Q: The target is a DUF3060 domain-containing protein from Mycobacterium.

Target sequence: MHWRAVAGSLATCVIAIAATPAAPAHAKNGDTHVIGQNTTQVVDCNDATLIVNGTGNYINALGNCWAVTVMGSGNTIIADSVTHDITVYGYDQTVFFHNGAPILWDRGRELGMVNRLQQVPA

Starting minibinder: DDDDDDDDDDDYIEKAMLSLDSSFFKKLKKYLKKKDDDDDDDDKDDKIRLILKIFKEAWKKIFS

This is the structural model for those sequences.
Amino acid sequence: MHWRAVAGSLATCVIAIAATPAAPAHAKNGDTHVIGQNTTQVVDCNDATLIVNGTGNYINALGNCWAVTVMGSGNTIIADSVTHDITVYGYDQTVFFHNGAPILWDRGRELGMVNRLQQVPA
Amino acid sequence: DDDDDDDDDDDYIEKAMLSLDSSFFKKLKKYLKKKDDDDDDDDKDDKIRLILKIFKEAWKKIFS
Repeated sequence: MHWRAVAGSLATCVIAIAATPAAPAHAKNGDTHVIGQNTTQVVDCNDATLIVNGTGNYINALGNCWAVTVMGSGNTIIADSVTHDITVYGYDQTVFFHNGAPILWDRGRELGMVNRLQQVPA
Repeated sequence: DDDDDDDDDDDYIEKAMLSLDSSFFKKLKKYLKKKDDDDDDDDKDDKIRLILKIFKEAWKKIFS
């Protein structure tokens, strides 16, 4: 019998995900901006605003975000903490956050678009 | 004399607009068509004003 360190305790999968493949995440005016299509990124909000523009992106936002703003379709953001607001433009957007009590503004809803903004357990 | 020298904001805006694919605009078109009862142009003006209000708000929040 041997211990099952198969797949190296998921370290291999984490390293592959951390290799940001296509879209750049860069700071502008202190905020983090992600523009892309079908990218997967891990970003650090650093107490500023995470702004996502695109389609089908998956963003893991670490640390505290002052705010999260998402425009496009099919984006998924998982945020550790959001302080002020989460604002979504577009449809089929998902923003989950673990901590905080931000104002939730689903601006696609008035246009008949469906988005999901909710707190989830860490 | 210089169309694309140092316009970082224009390049960012262009990339952001291109990242919005046709699905977003298809949803807007469906919203305009969905209330296609026999109301006159006033109802369509209200729909267009709402779209422009939200787009203006998004522009300010994302590009300011």

A: All structures and outcomes here are computed predictions, not measurements.

Q: What do the binder substitutions K27->I and K35->Y do?

A: The design comes out ahead in the prediction and becomes the parent sequence. The starting binder has no reliable placement, but now I27, in its first helix, rests against target M71, G90, Y91 and M113. Y35 finds no consistent partner. Isoleucine plausibly suits this greasy patch better than charged lysine, though the two changes share the credit.

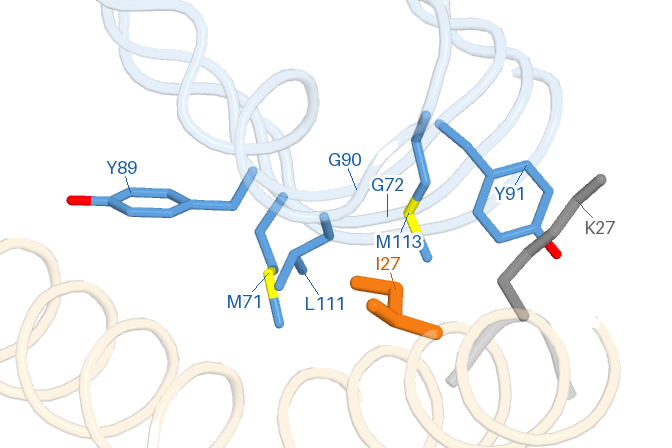
K27->I near target M71, G90, Y91 and M113, with the old side chain gray, the new one orange and target residues blue. Throughout, dashed lines are the polar contacts of just the one model drawn; the discussion ignores those that don't recur across predictions.

Q: What about I54->L with K61->Q, in the second helix?

A: Predicted affinity falls sharply. In the parent, I54 nestles against target Y89, R107 and L111, while K61 lies along target T69, T87 and Y89 and forms a salt bridge with D85. The variant cannot be placed reliably. Altered branching at 54 or lost charge at 61 could be responsible.

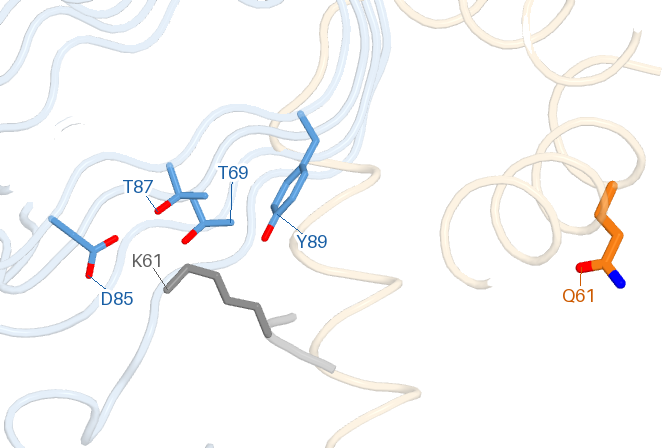
K61->Q with target T69, D85, T87 and Y89.

Q: And L20->A?

A: This is computed to be unfavorable. L20, in the first helix, touches target M71, and with alanine the binding mode becomes uncertain. A lone methyl group probably covers too little of the methionine.

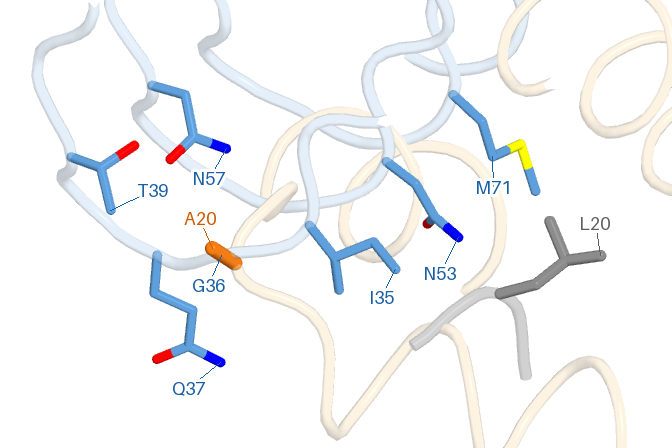
L20->A with target residues including N53 and M71.

Q: How do D6->K and A58->G fare?

A: They come out far behind in the prediction, with no clear docking. D6, in a loop, has no lasting contact, whereas A58 sits against target Y89. Glycine removes that methyl group and tends to loosen helices, making it the likelier cause, although the charge reversal at 6 may contribute.

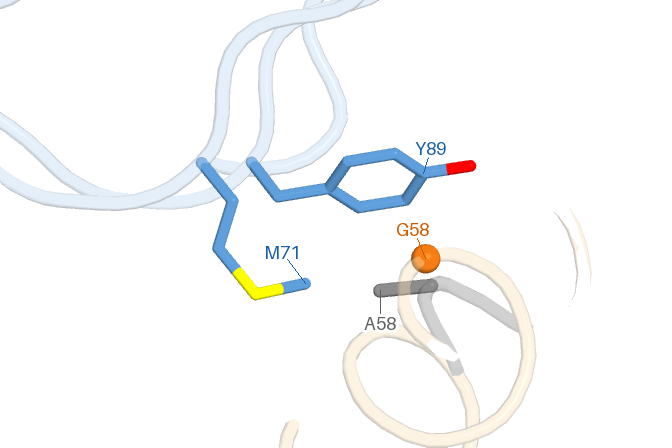
A58->G with target M71 and Y89.

Q: What happens with L20->E, S23->A, E57->D and F63->A?

A: Predicted affinity falls, and the binder's position is unresolved. In the parent, L20 and S23 touch target M71, and S23 hydrogen-bonds to target N53. E57 hydrogen-bonds to target Y89 and pairs with R107, while F63 has no regular partner. Charge beside the methionine, a missing hydroxyl or a shorter acid could each cost something.

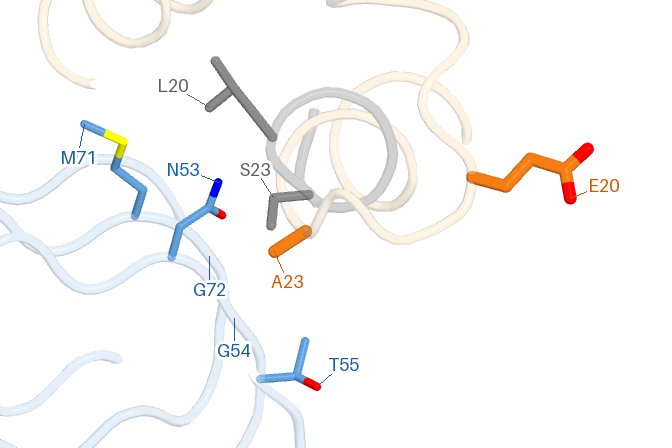
S23->A and L20->E with target N53, G54, T55, M71 and G72.

Q: And E57->Q alone?

A: It is computed to be strongly unfavorable, leaving no dependable complex. Glutamine keeps glutamate's length and can still hydrogen-bond, but cannot form the salt bridge with target R107. Given the aspartate design too, this position seems to need charge and perhaps reach.

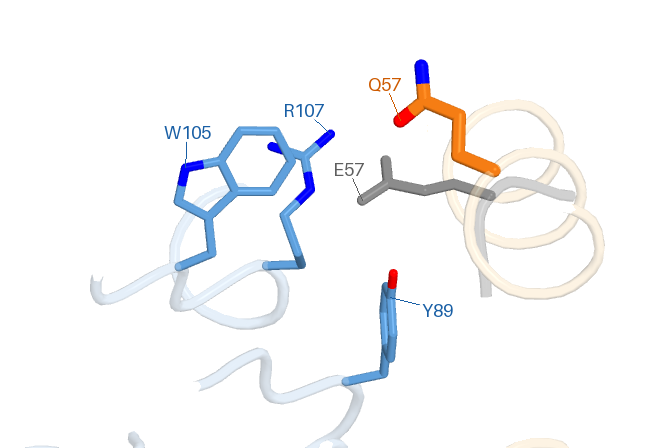
E57->Q with target Y89, W105 and R107.

Q: What about D6->N, L20->H, K61->R and I62->Q?

A: The design comes out behind in the prediction, its placement uncertain. D6 has no contact to lose, but L20 touches target M71, and I62 touches target I51 and M71, so polar replacements may suit both poorly. Arginine keeps the charge that K61 offers target D85, but its own effect cannot be separated.

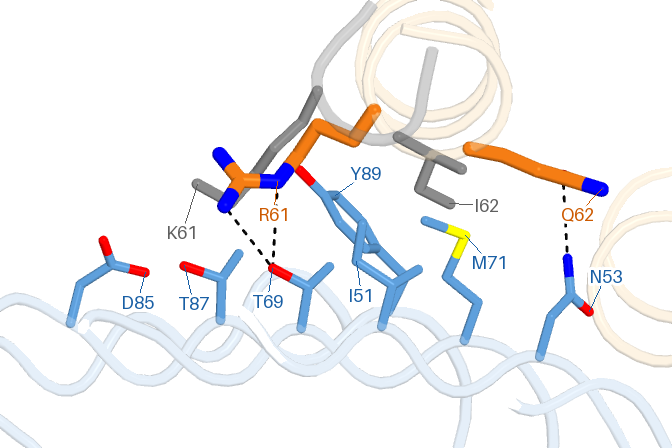
K61->R and I62->Q with target I51, T69, M71, D85, T87 and Y89.

Q: What does F55->M do?

A: Predicted affinity drops. F55, in the second helix, leans on target M71, while the variant has no well-defined fit. Methionine is also hydrophobic, so the ring's rigid, broad face may be what matters.

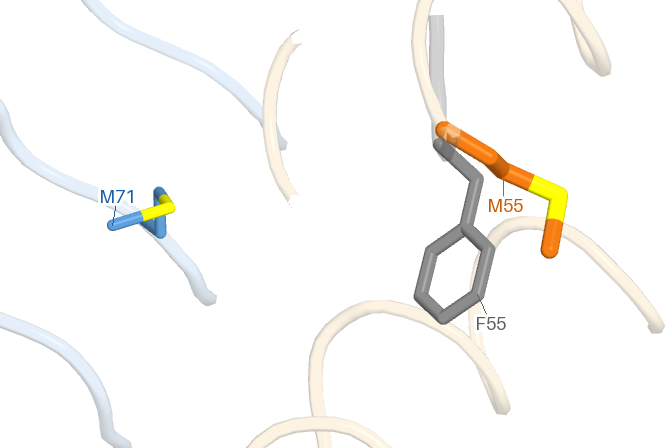
F55->M with target M71.

Q: How about D7->Y, D9->H, E57->Y and K61->N?

A: The prediction puts this design far behind, without a reliable arrangement. D7 and D9 make no persistent contacts in the parent. Replacing E57 and K61 removes the salt bridges to target R107 and D85, a likely explanation since neutralizing E57 alone is already costly.

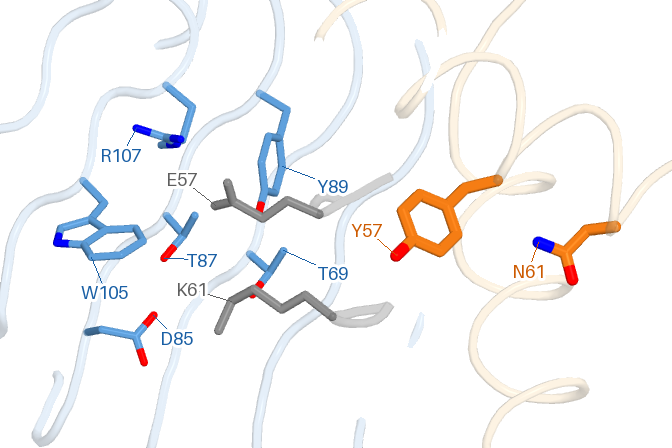
K61->N and E57->Y with target D85, T87, Y89 and R107.

Q: And the binder's I51->Q with I54->L?

A: The pair is computed to be unfavorable, and the docking turns uncertain. Both isoleucines touch target L111, with I54 also reaching Y89 and R107. A polar amide may sit poorly against leucine, but I54->L also appears in an earlier losing design, so either could be at fault.

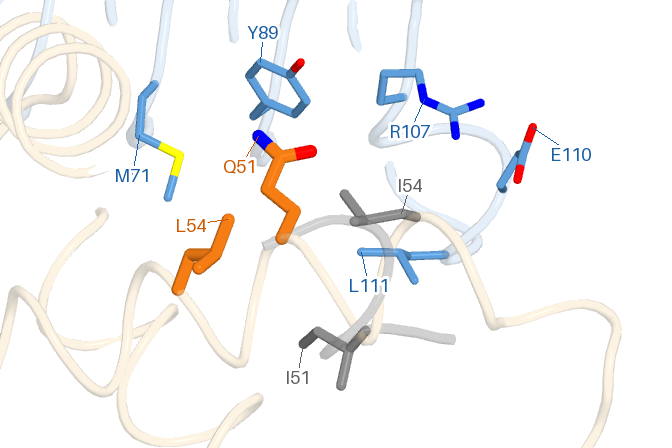
I54->L and I51->Q with target Y89, R107, E110 and L111.

Q: What does L20->F do?

A: Predicted affinity rises sharply, and this becomes the parent sequence. F20 keeps leucine's contact with target M71 and adds a hydrogen bond from its backbone to target N53, though binder K26 loses one to target T55. Aromatic rings pair well with methionine sulfur. Alongside the alanine, glutamate and histidine designs, this suggests a preference for a large, nonpolar side chain.

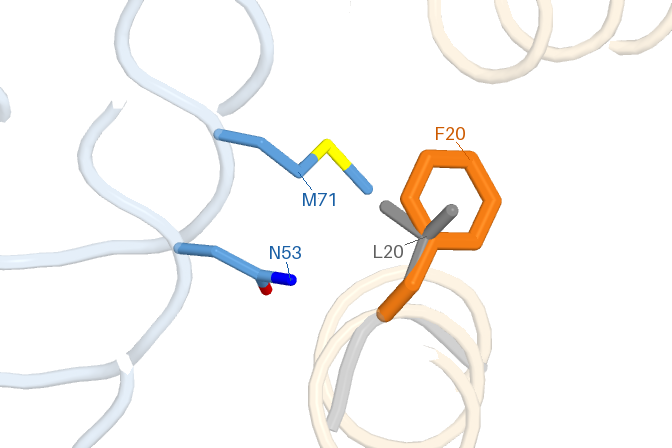
L20->F with target N53 and M71.

Q: What about I13->L, S22->Q, S23->Q and D43->L?

A: Together they come out ahead in the prediction and are carried forward. In the parent, S23 only grazes target G54, T55, M71 and G72. The longer Q23 settles against G54, M71 and G72 and hydrogen-bonds to T55. Q22 newly brushes target Q37, positions 13 and 43 stay without stable contacts, and F20 loses its backbone bond. Q23 is the plausible contributor, but is not isolated.

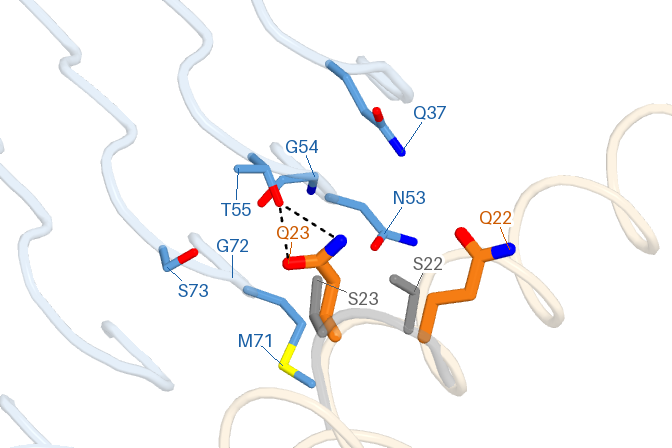
S23->Q and S22->Q with target Q37, G54, T55, M71 and G72.

Q: How do Y35->K, I54->F, I62->A and F63->M fare?

A: Predicted affinity falls steeply, and no trustworthy placement remains. Y35 and F63 have no regular partners in the parent. Phenylalanine may fit poorly where I54 meets target Y89, R107 and L111, while alanine may leave a gap where I62 meets target I51, T69 and M71.

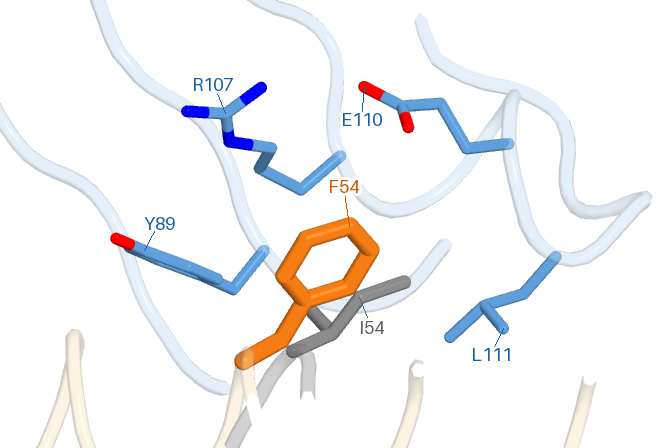
I54->F with target Y89, R107, E110 and L111.

Q: And S19->T with K26->I?

A: Predicted affinity is essentially unchanged, and the parent stays. S19's hydrogen bonds to target N53 give way to T19 resting against target I35 and N53. Position 26 trades a hydrogen bond to target T55, present again in this parent, for contact with target Y91. Binder K30, K34 and E57 lose contacts with target M113, G112 and W105, respectively. The new packing may offset these losses.

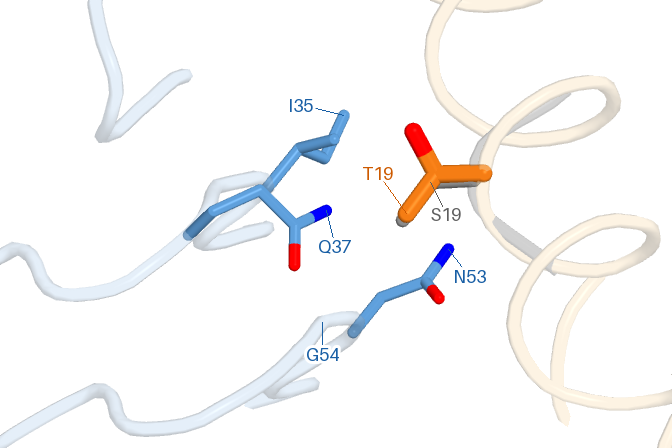
S19->T with target I35, Q37, N53 and G54.

Q: What does Q22->N do?

A: It comes out far behind in the prediction, with the binding mode unresolved. Q22 only skims target Q37, and earlier parents manage with serine, so the contacts do not explain this. Asparagine's weak helix preference might contribute.

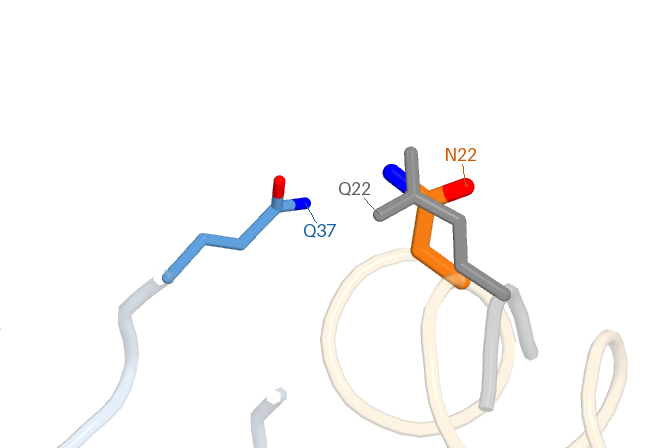
Q22->N with target Q37.

Q: What about D38->E with the binder's I51->L?

A: This is computed to be favorable and gives a new parent sequence. Position 38, in a loop, still has no consistent partner, and L51 touches target L111 as isoleucine does. Elsewhere, binder Y31 gains contact with target Y91, while Y35 and K47 hydrogen-bond to the backbone of target L111 and E110, respectively. Binder K15 loses target I35, and I27 loses target M71 and G90. A small repositioning may explain the gain, but neither substitution is isolated.

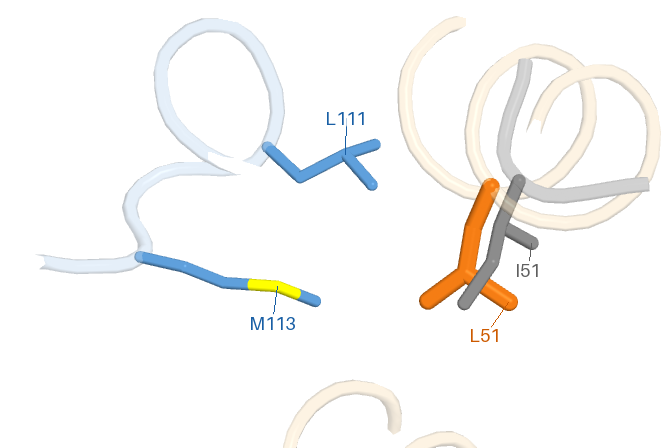
I51->L with target L111 and M113.

Q: Which design is best overall?

A: This last one, which comes out far ahead of the start and has a confidently predicted interface. It carries I13->L, L20->F, S22->Q, S23->Q, K27->I, K35->Y, D38->E, D43->L and I51->L.

Final sequence: DDDDDDDDDDDYLEKAMLSFDQQFFKILKKYLKKYDDEDDDDLKDDKIRLLLKIFKEAWKKIFS

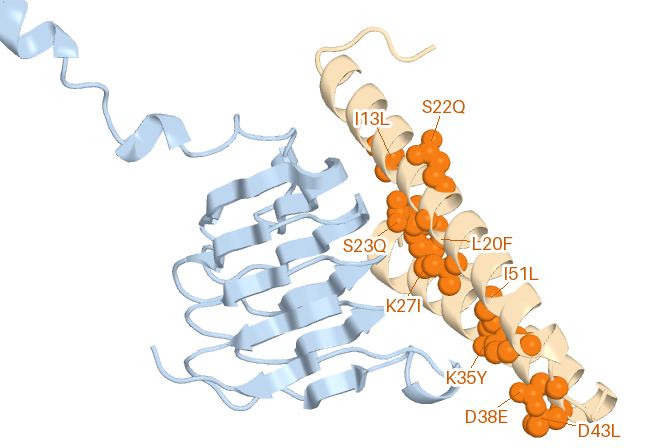
The whole complex, with the target pale blue, the binder pale orange and side chains that differ from the start as orange spheres.

Q: What does this target want from a binder?

A: The predictions favor two helices covering its exposed hydrophobic side chains. Target M71 is central, met by binder F20, F55 and I62, and single substitutions support phenylalanine at both 20 and 55. Binder I27 and Y31 cover target Y91 and M113. Aliphatic L50, L51 and I54 surround target L111, and small A58 sits against target Y89. Binder Y12 and A16 cover target I35, though neither is varied.

Around this core, the predictions favor glutamate at 57 facing target R107, lysine at 61 facing target D85, and a hydrogen-bonding glutamine at 23 reaching target T55. Of these, only E57 is tested alone.

They disfavor alanine at 20, methionine at 55, glutamine at 57 and, for unclear reasons, asparagine at 22. Designs with several substitutions also suggest avoiding polar residues at 20, 51 and 62, glycine at 58, and replacements for I54 or K61.